The target is a peptidase from the bacterial family Flavobacteriaceae, or possibly a single domain of it. The binding site is a stretch of beta strands, with a mix of hydrophobic and polar side chains, together with the loops that border it.

Target sequence: MRNLIFILLITPLFLIGQAKNSNNYQDDLLNNTGLELRINYKTENKGTPYLYDEWKEGYLVINDSVISPQKKIQIDLEKGELIVGIGEGRGTIIDDKAITGFAITKDNSINKHLYARLEPMQFEDSDRTSHFYEVVSNFQKSDYLIKEEQKYLYDPNKSRGYQTENSFPMEWKKRTYYYIKNSSDKYVKTKLNKKAILKVLADKSREMKSYVGSRKINFKKEEDVVKVLVYYHSL

The starting design is a helical minibinder of 75 residues: GEEEVVKKIVEVLREVEDLGKALEKVKELVKNVEDPEEVLKRAFEILKDRAEEYDEERLKDIEFLVFVLRRFFGL

This is the structural model for those sequences.
Amino acid sequence: MRNLIFILLITPLFLIGQAKNSNNYQDDLLNNTGLELRINYKTENKGTPYLYDEWKEGYLVINDSVISPQKKIQIDLEKGELIVGIGEGRGTIIDDKAITGFAITKDNSINKHLYARLEPMQFEDSDRTSHFYEVVSNFQKSDYLIKEEQKYLYDPNKSRGYQTENSFPMEWKKRTYYYIKNSSDKYVKTKLNKKAILKVLADKSREMKSYVGSRKINFKKEEDVVKVLVYYHSL
Amino acid sequence: GEEEVVKKIVEVLREVEDLGKALEKVKELVKNVEDPEEVLKRAFEILKDRAEEYDEERLKDIEFLVFVLRRFFGL
Repeated sequence: MRNLIFILLITPLFLIGQAKNSNNYQDDLLNNTGLELRINYKTENKGTPYLYDEWKEGYLVINDSVISPQKKIQIDLEKGELIVGIGEGRGTIIDDKAITGFAITKDNSINKHLYARLEPMQFEDSDRTSHFYEVVSNFQKSDYLIKEEQKYLYDPNKSRGYQTENSFPMEWKKRTYYYIKNSSDKYVKTKLNKKAILKVLADKSREMKSYVGSRKINFKKEEDVVKVLVYYHSL
Repeated sequence: GEEEVVKKIVEVLREVEDLGKALEKVKELVKNVEDPEEVLKRAFEILKDRAEEYDEERLKDIEFLVFVLRRFFGL
């Protein structure tokens, strides 16, 4: 009789353990992660501060260990904020550092995009705190090229002095910043051109000049730069 | 052995409807394998050899799944 009662008491603990599987934990974590907002794409300004003009499908990565159910994703490129859709044009701003990455699985075409949260210590010289960067990859284990897109609101009227007869709407403009991984596994800010990239890779200058010389590398193309970096890190 | 695990991974990736669920299944299959990266590489090559069975979007989903596993899960 006492043993049967003890067995019954253990059974609820077993069920509780199973109910705490990754799917339920993920949902609880995500639902508690931030402030709610409504996105309005139609303003007096030209363009928007967002990466896309609509919600995109994707996934969140939690603690480098768990993948969320499929989510609607947007990125505010002015504030550098990841936003997860909760329906009816509303979203939640993700401020939780447990979200260590995210993925966009359907852009406006068939392209996939992977973002990783990186810390300032992973850079040789960074002005920023913890932030998401797109990992530019050809689907190899390669994080050698990353990029960050920012948007800022440009006021064309600011430079016109006292003239008031031709007021122009303000515009959201985009800047893209690139970083490449050096031999110390630190990211270094660069530009997509031969001189800037080979400067970062100067410790293997002879090998890199030979490789680039024997191939038709277009340093303005991200995929070609990834090939250069894969070769560099294979030496 | 590792060949059986490779075969099971190919089956999971062939049948994927939800990439999140597929990632969890693959992660479980490789957790006790000596070289998870090699096992995934072999499974991916088998799927690429059968590329005519998939449209371009499905193959991109599989490539992306492998990339996520390697980037975040050390595989």

Each mutant below is built on the parent sequence, meaning the best design so far, and is compared with it. All the structures and outcomes are computed predictions about the interface, and none has been measured.

The first mutant is F64Y+F73Y, and against the parent sequence it loses heavily on predicted affinity. Both positions lie on the binder's fourth helix, where F64 rests against the target's A103, K112, H113 and L114, and F73 against the target's D64, S65 and I67. With a hydroxyl added to each ring, the binder can no longer be placed on the target with confidence. Burying a polar group may be the trouble, but either swap could be responsible.

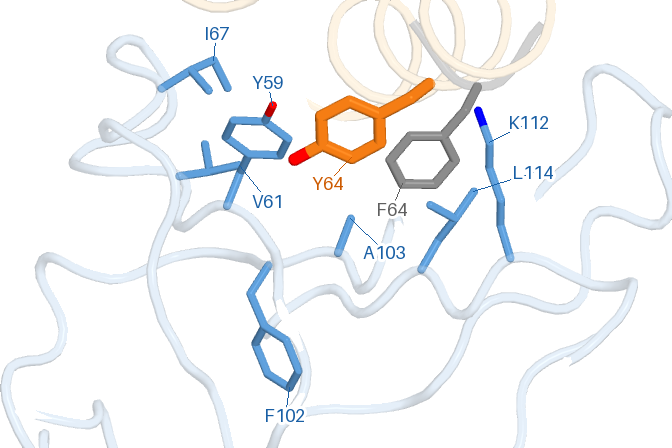
F64Y among the target's Y59, V61, I67, A103, K112 and L114, with the old side chain in gray, the new one in orange and target residues in blue. Each close-up shows one of several predicted models, with close polar atoms joined by dashes; the text counts only contacts that most of the models share.

E45K makes predicted binding much stronger. This position on the third helix has no stable contact with the target before or after the charge reversal. The binder does settle differently: its L19 picks up the target's I67, its L23 the target's V66 and its K48 the target's Q140. Meanwhile its F67 leaves the target's S137, and its F72 leaves the target's V61 and G101. The benefit seems indirect, since contacts at the swapped position cannot explain it. E45K joins the parent sequence.

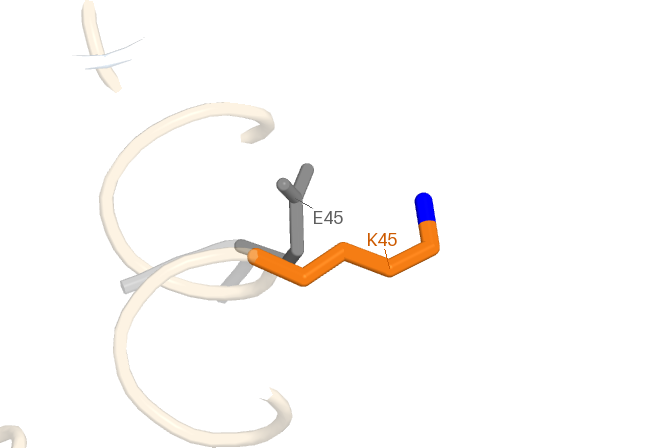
E45K, with the old binder laid onto the new pose and no target residue near enough to draw.

Next to the parent sequence, the L65M+F67L mutant is predicted to bind far worse. On the fourth helix, L65 only grazes the target's I67, and methionine finds no lasting partner. The binder's F67 covers the target's L114, A116 and V135, whereas leucine keeps L114 and otherwise meets S137 and S142 as the binder shifts. Losing a broad ring from a hydrophobic patch is a plausible cause, though the two swaps are not separated.

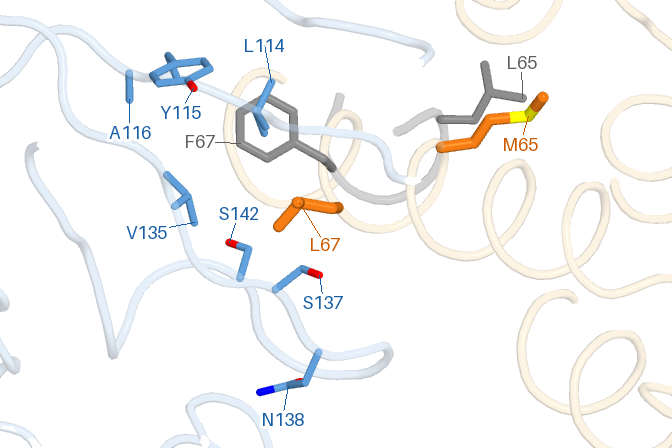
L65M+F67L beside the target's L114, A116, V135, S137 and S142.

Once L19P is introduced, the modelled binder becomes neither noticeably tighter nor weaker. Proline touches the target's Y59 and I67 just as leucine does, and its place near the start of the second helix may spare it the usual helix-breaking penalty. Some contacts fade elsewhere, including that of the binder's F64 with the target's K112, at no clear cost. The parent sequence keeps leucine.

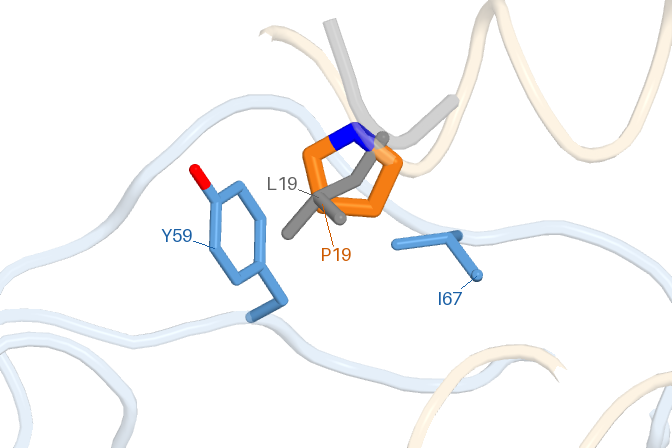
L19P next to the target's Y59 and I67.

Carrying L23F, the binder is expected to attach much less firmly. Leucine on the second helix lies against the target's V66 and I67, while phenylalanine meets S65 and I67. The binder's L19, F64 and F72 also lose touch with the target's I67, K112 and D64, respectively. This suggests that the ring is too bulky to fit without disturbing the surrounding interface.

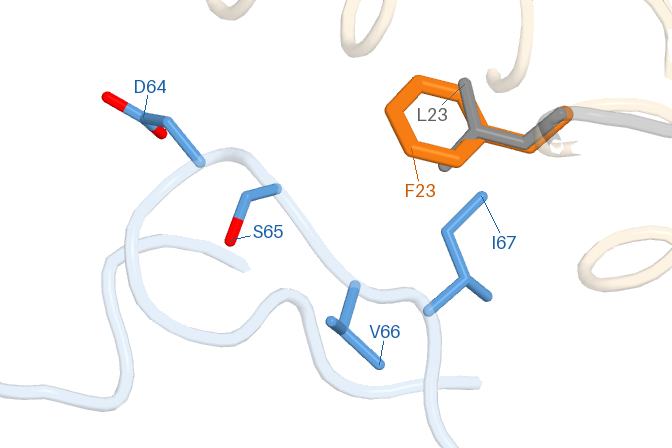
L23F alongside the target's D64, S65, V66 and I67.

Against the parent sequence, L19I+F67K loses by a wide margin on computed affinity. Isoleucine holds on to the target's Y59 but lets go of I67. Lysine still leans on the target's L114, but replaces the ring's packing against A116 and V135 with hydrogen bonds to the backbone of V135 and S137, and the binder moves. Those bonds may be poor compensation for hydrophobic cover, although L19I could share the blame.

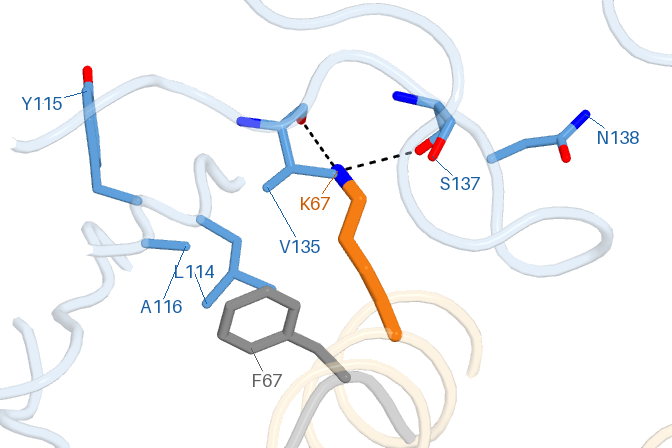
F67K with the target's L114, A116, V135 and S137.

E24Q+K60A makes binding stronger in the prediction. On the second helix, E24 only skims the target's S65 and V66, while glutamine, which can donate a hydrogen bond, makes one to the backbone of S65. On the fourth helix, trimming K60 to alanine keeps contact with the target's N111 and gives up both packing and a backbone hydrogen bond with K112. The new bond could help, as could removing a positive charge beside a target lysine. Both swaps carry forward.

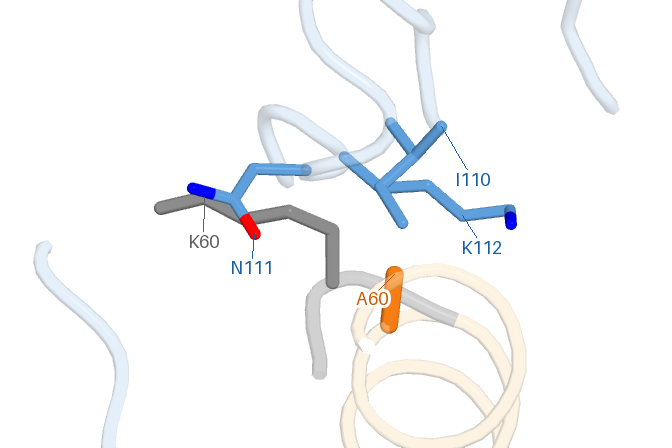
K60A near the target's I110, N111 and K112.

Compared with this new parent sequence, K48N+F64Y is modelled to bind far worse. The binder's K48, on the third helix, reaches the target's F139 and Q140, while the shorter asparagine reaches only F139. The binder's F64 now sits in a pocket formed by the target's Y59, V61, I67, A103, K112 and L114. Tyrosine keeps these neighbors and adds a hydrogen bond to the backbone of Y59, so a gained bond is no guarantee of a better design. This pair alone cannot tell us which swap is costly.

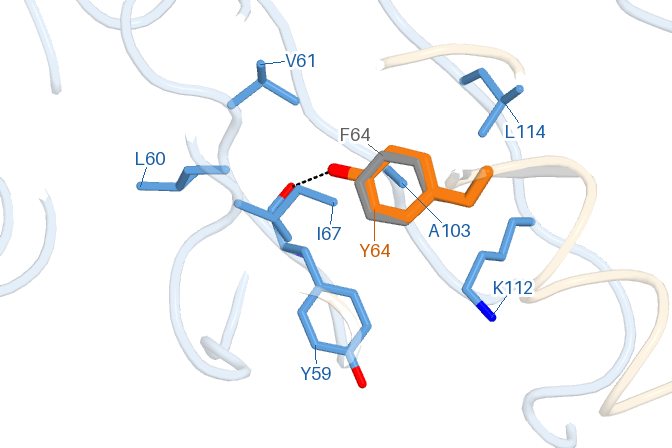
F64Y surrounded by the target's Y59, L60, V61, I67, A103, K112 and L114.

With E57D+R71K introduced, the design becomes a weaker binder by prediction. Both swaps are on the fourth helix and preserve charge. The shorter aspartate nearly loses glutamate's contact with the target's I110. Lysine, like arginine, touches the target's D64 and A116 and forms a salt bridge with D64. Charge alone seems insufficient, and reach or shape probably matters in at least one of these places.

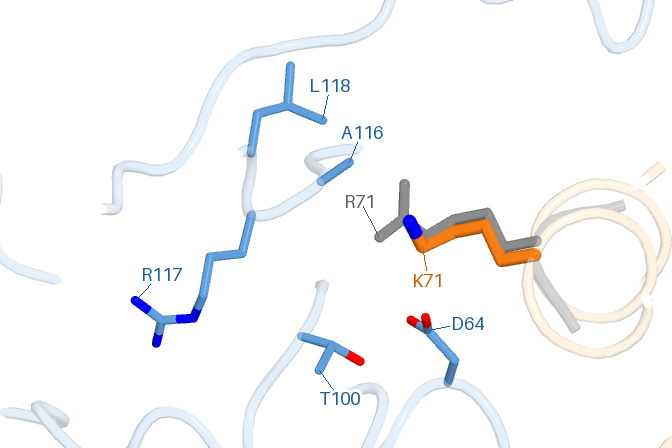
R71K with the target's D64, T100, A116 and R117.

Carrying E63K+F72R, the binder is predicted to attach more firmly. Position 63 on the fourth helix lies against the target's F139 with either charge. Further along, F72 simply touches the target's D64 and S65, while arginine stays against D64 and hydrogen bonds to S65. The binder's K27 also gains a hydrogen bond to the target's S65, and its R71 one to the backbone of the target's T100, though its V66 leaves the target's F139. Arginine plausibly suits this polar, acidic edge, but the credit belongs to the pair, and both enter the parent sequence.

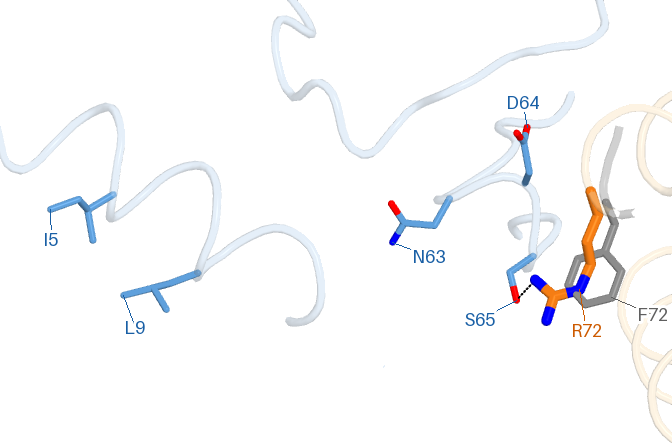
F72R beside the target's N63, D64 and S65.

Against the parent sequence, F64Y alone loses badly on predicted affinity. The ring keeps its neighbors in the pocket and again bonds to the backbone of the target's Y59, while the binder's L47 slips off the target's F139. This time the loss can be traced to the added hydroxyl. Stripping its water and fitting it into a snug, largely hydrophobic space probably costs more than the hydrogen bond returns.

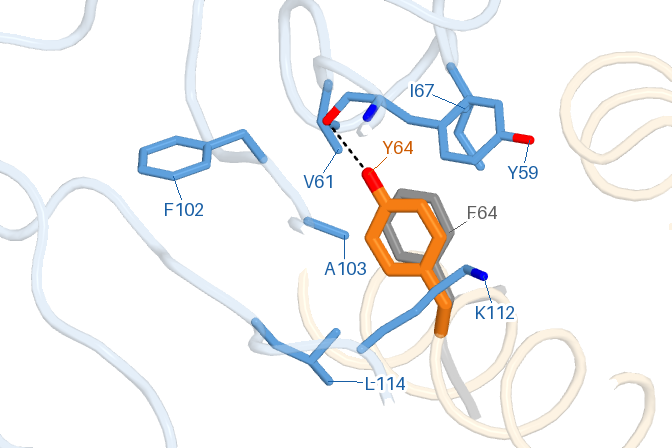
F64Y amid the target's Y59, V61, I67, F102, A103, K112 and L114.

L47S+L65M makes computed binding weaker. L47 on the third helix rests on the target's F139, which the small, polar serine hardly reaches. At binder position 65, both leucine and methionine just brush the target's I67. Reduced cover of F139 is the visible change, but the methionine or altered packing within the binder could also contribute.

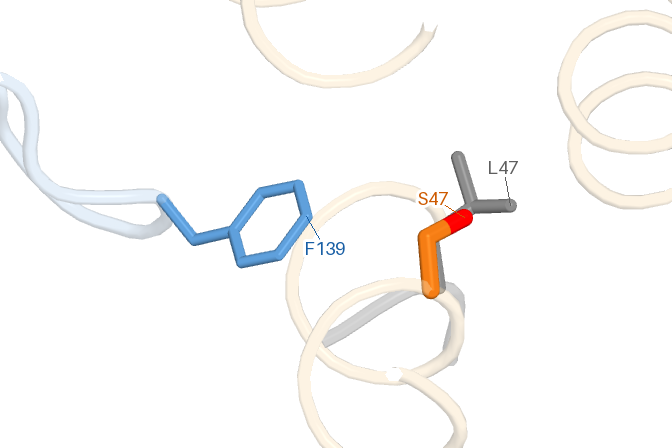
L47S and the target's F139.

Next to the parent sequence, R72P is expected to bind worse. Proline cannot make arginine's hydrogen bond to the target's S65 and scarcely meets D64. The binder's K27 loses a hydrogen bond to that same serine, and its R71 comes away from the target's A116. The polar links along this edge appear useful, and proline may also distort the end of the fourth helix.

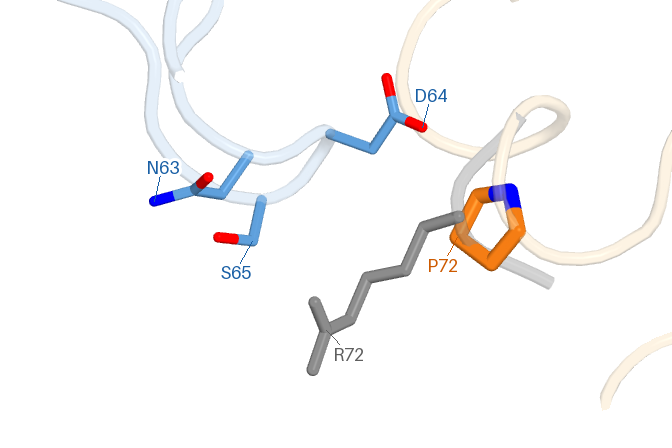
R72P near the target's N63, D64 and S65.

Once L47A+F64W is introduced, the design is predicted to become a much weaker binder. Alanine all but loses the target's F139. Tryptophan stays with the target's V61, A103, K112 and L114 and adds F102, but gives up Y59 and I67, while the binder's K27 drops a hydrogen bond to the target's S65. The larger ring may not seat as phenylalanine does, though its effect is mixed with that of L47A.

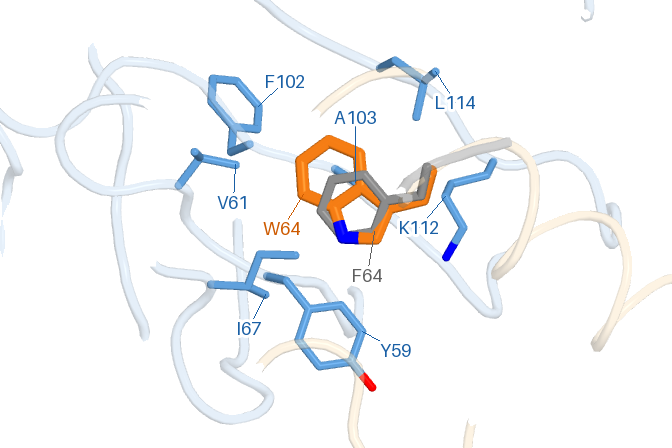
F64W among the target's Y59, V61, I67, F102, A103, K112 and L114.

Carrying L47V, the binder is expected to attach about as firmly as before. Valine only grazes the target's F139, so leucine's closer contact seems dispensable. That makes lost contact with F139 a weak explanation, on its own, for the mutants containing L47S and L47A. The parent sequence stays as it is.

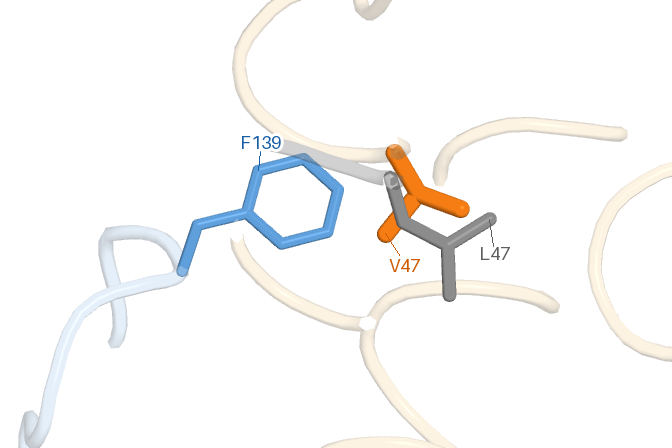
L47V beside the target's F139.

Against the parent sequence, F64Y+L65A loses heavily on modelled affinity. In the parent, F64 fills its pocket and L65 lightly touches the target's I67. The mutant has no reliable placement, so there are no new contacts to interpret. Tyrosine is already costly alone, and alanine may additionally remove support from the fourth helix.

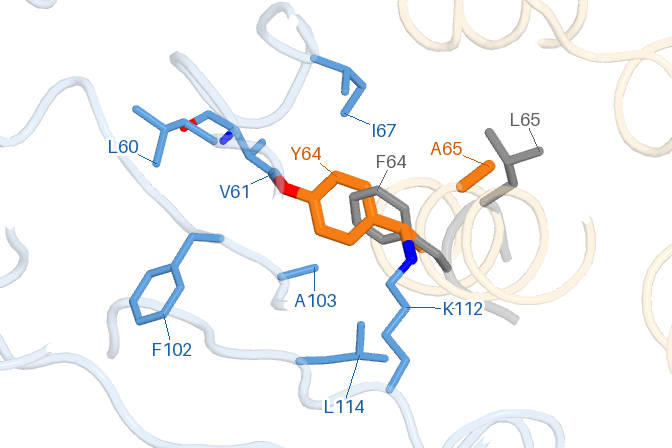
F64Y+L65A with the target's V61, I67, F102, A103, K112 and L114.

F64A makes predicted binding much weaker. Of the target residues around the phenylalanine, alanine touches only K112, leaving Y59, V61, I67, A103 and L114 behind. A new contact between the binder's L23 and the target's S65 does not make up for it. The likely problem is a hydrophobic pocket left unfilled.

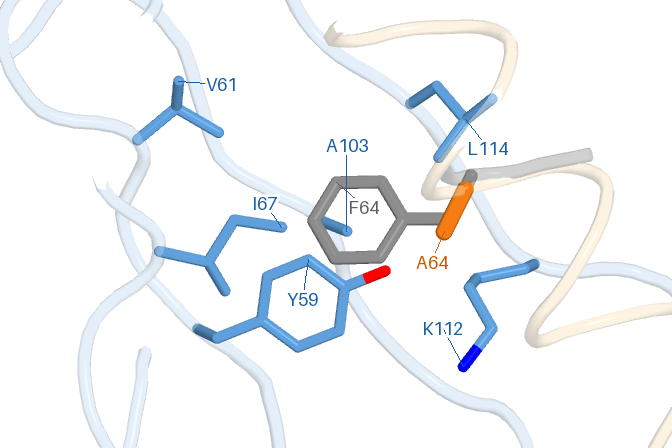
F64A facing the target's Y59, V61, I67, A103, K112 and L114.

Next to the parent sequence, L23Y+R70N is computed to bind worse. Tyrosine keeps the target's I67, trades V66 for S65 and hydrogen bonds to the backbone of D64. On the fourth helix, asparagine removes a positive charge near the target's K141 but forfeits arginine's hydrogen bond to the backbone of Q140. The binder's V66 regains the target's F139, while its L19 leaves the target's I67 and its K27 and R71 lose hydrogen bonds to the target's S65 and R117. The changes around the tyrosine resemble those with L23F, hinting again at too much bulk, though R70N may contribute.

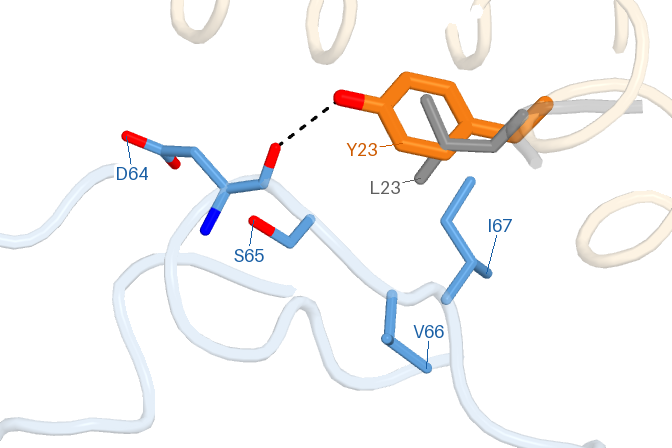
L23Y alongside the target's D64, S65, V66 and I67.

The best design overall carries E24Q+E45K+K60A+E63K+F72R and is predicted to bind far better than the start, with a confidently modelled interface.

Final sequence: GEEEVVKKIVEVLREVEDLGKALQKVKELVKNVEDPEEVLKRAFKILKDRAEEYDEERLADIKFLVFVLRRRFGL

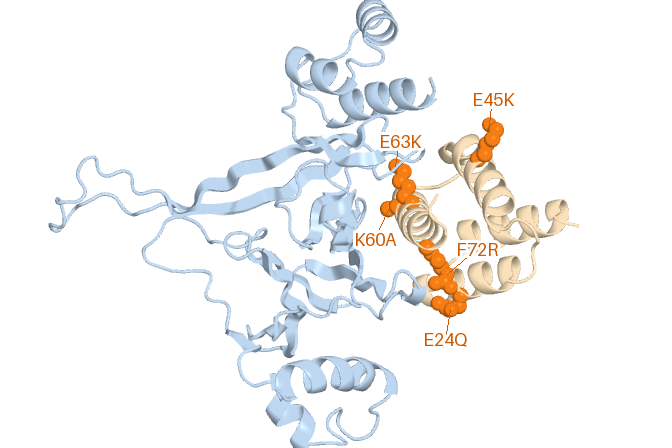
The final complex, with the target in pale blue, the binder in pale orange and the side chains that differ from the start as orange spheres.

For this target, the predictions favor a hydrophobic center with polar links around it. The clearest preference is for phenylalanine at binder position 64, in the pocket formed by the target's Y59, V61, I67, A103, K112 and L114. Phenylalanine also appears preferred at binder position 67, over the target's L114, A116 and V135, though that evidence comes from paired swaps. The binder's L19, L23 and V68 gather around the target's I67, where moderately sized aliphatic side chains seem to fit. There is some latitude, with proline tolerated at binder position 19 and valine at 47.

At the rim, the favored design offers hydrogen bond donors. Its Q24, K27 and R72 bond to the target's S65, and its R71 forms a salt bridge with the target's D64, while on another side its D61 pairs with the target's K112. Lysine is strongly favored over glutamate at binder position 45, even without a direct contact. The predictions argue against tyrosine or alanine at binder position 64, an aromatic ring at 23 and proline at 72, and, less conclusively, against tryptophan at 64 or giving up the ring at 67.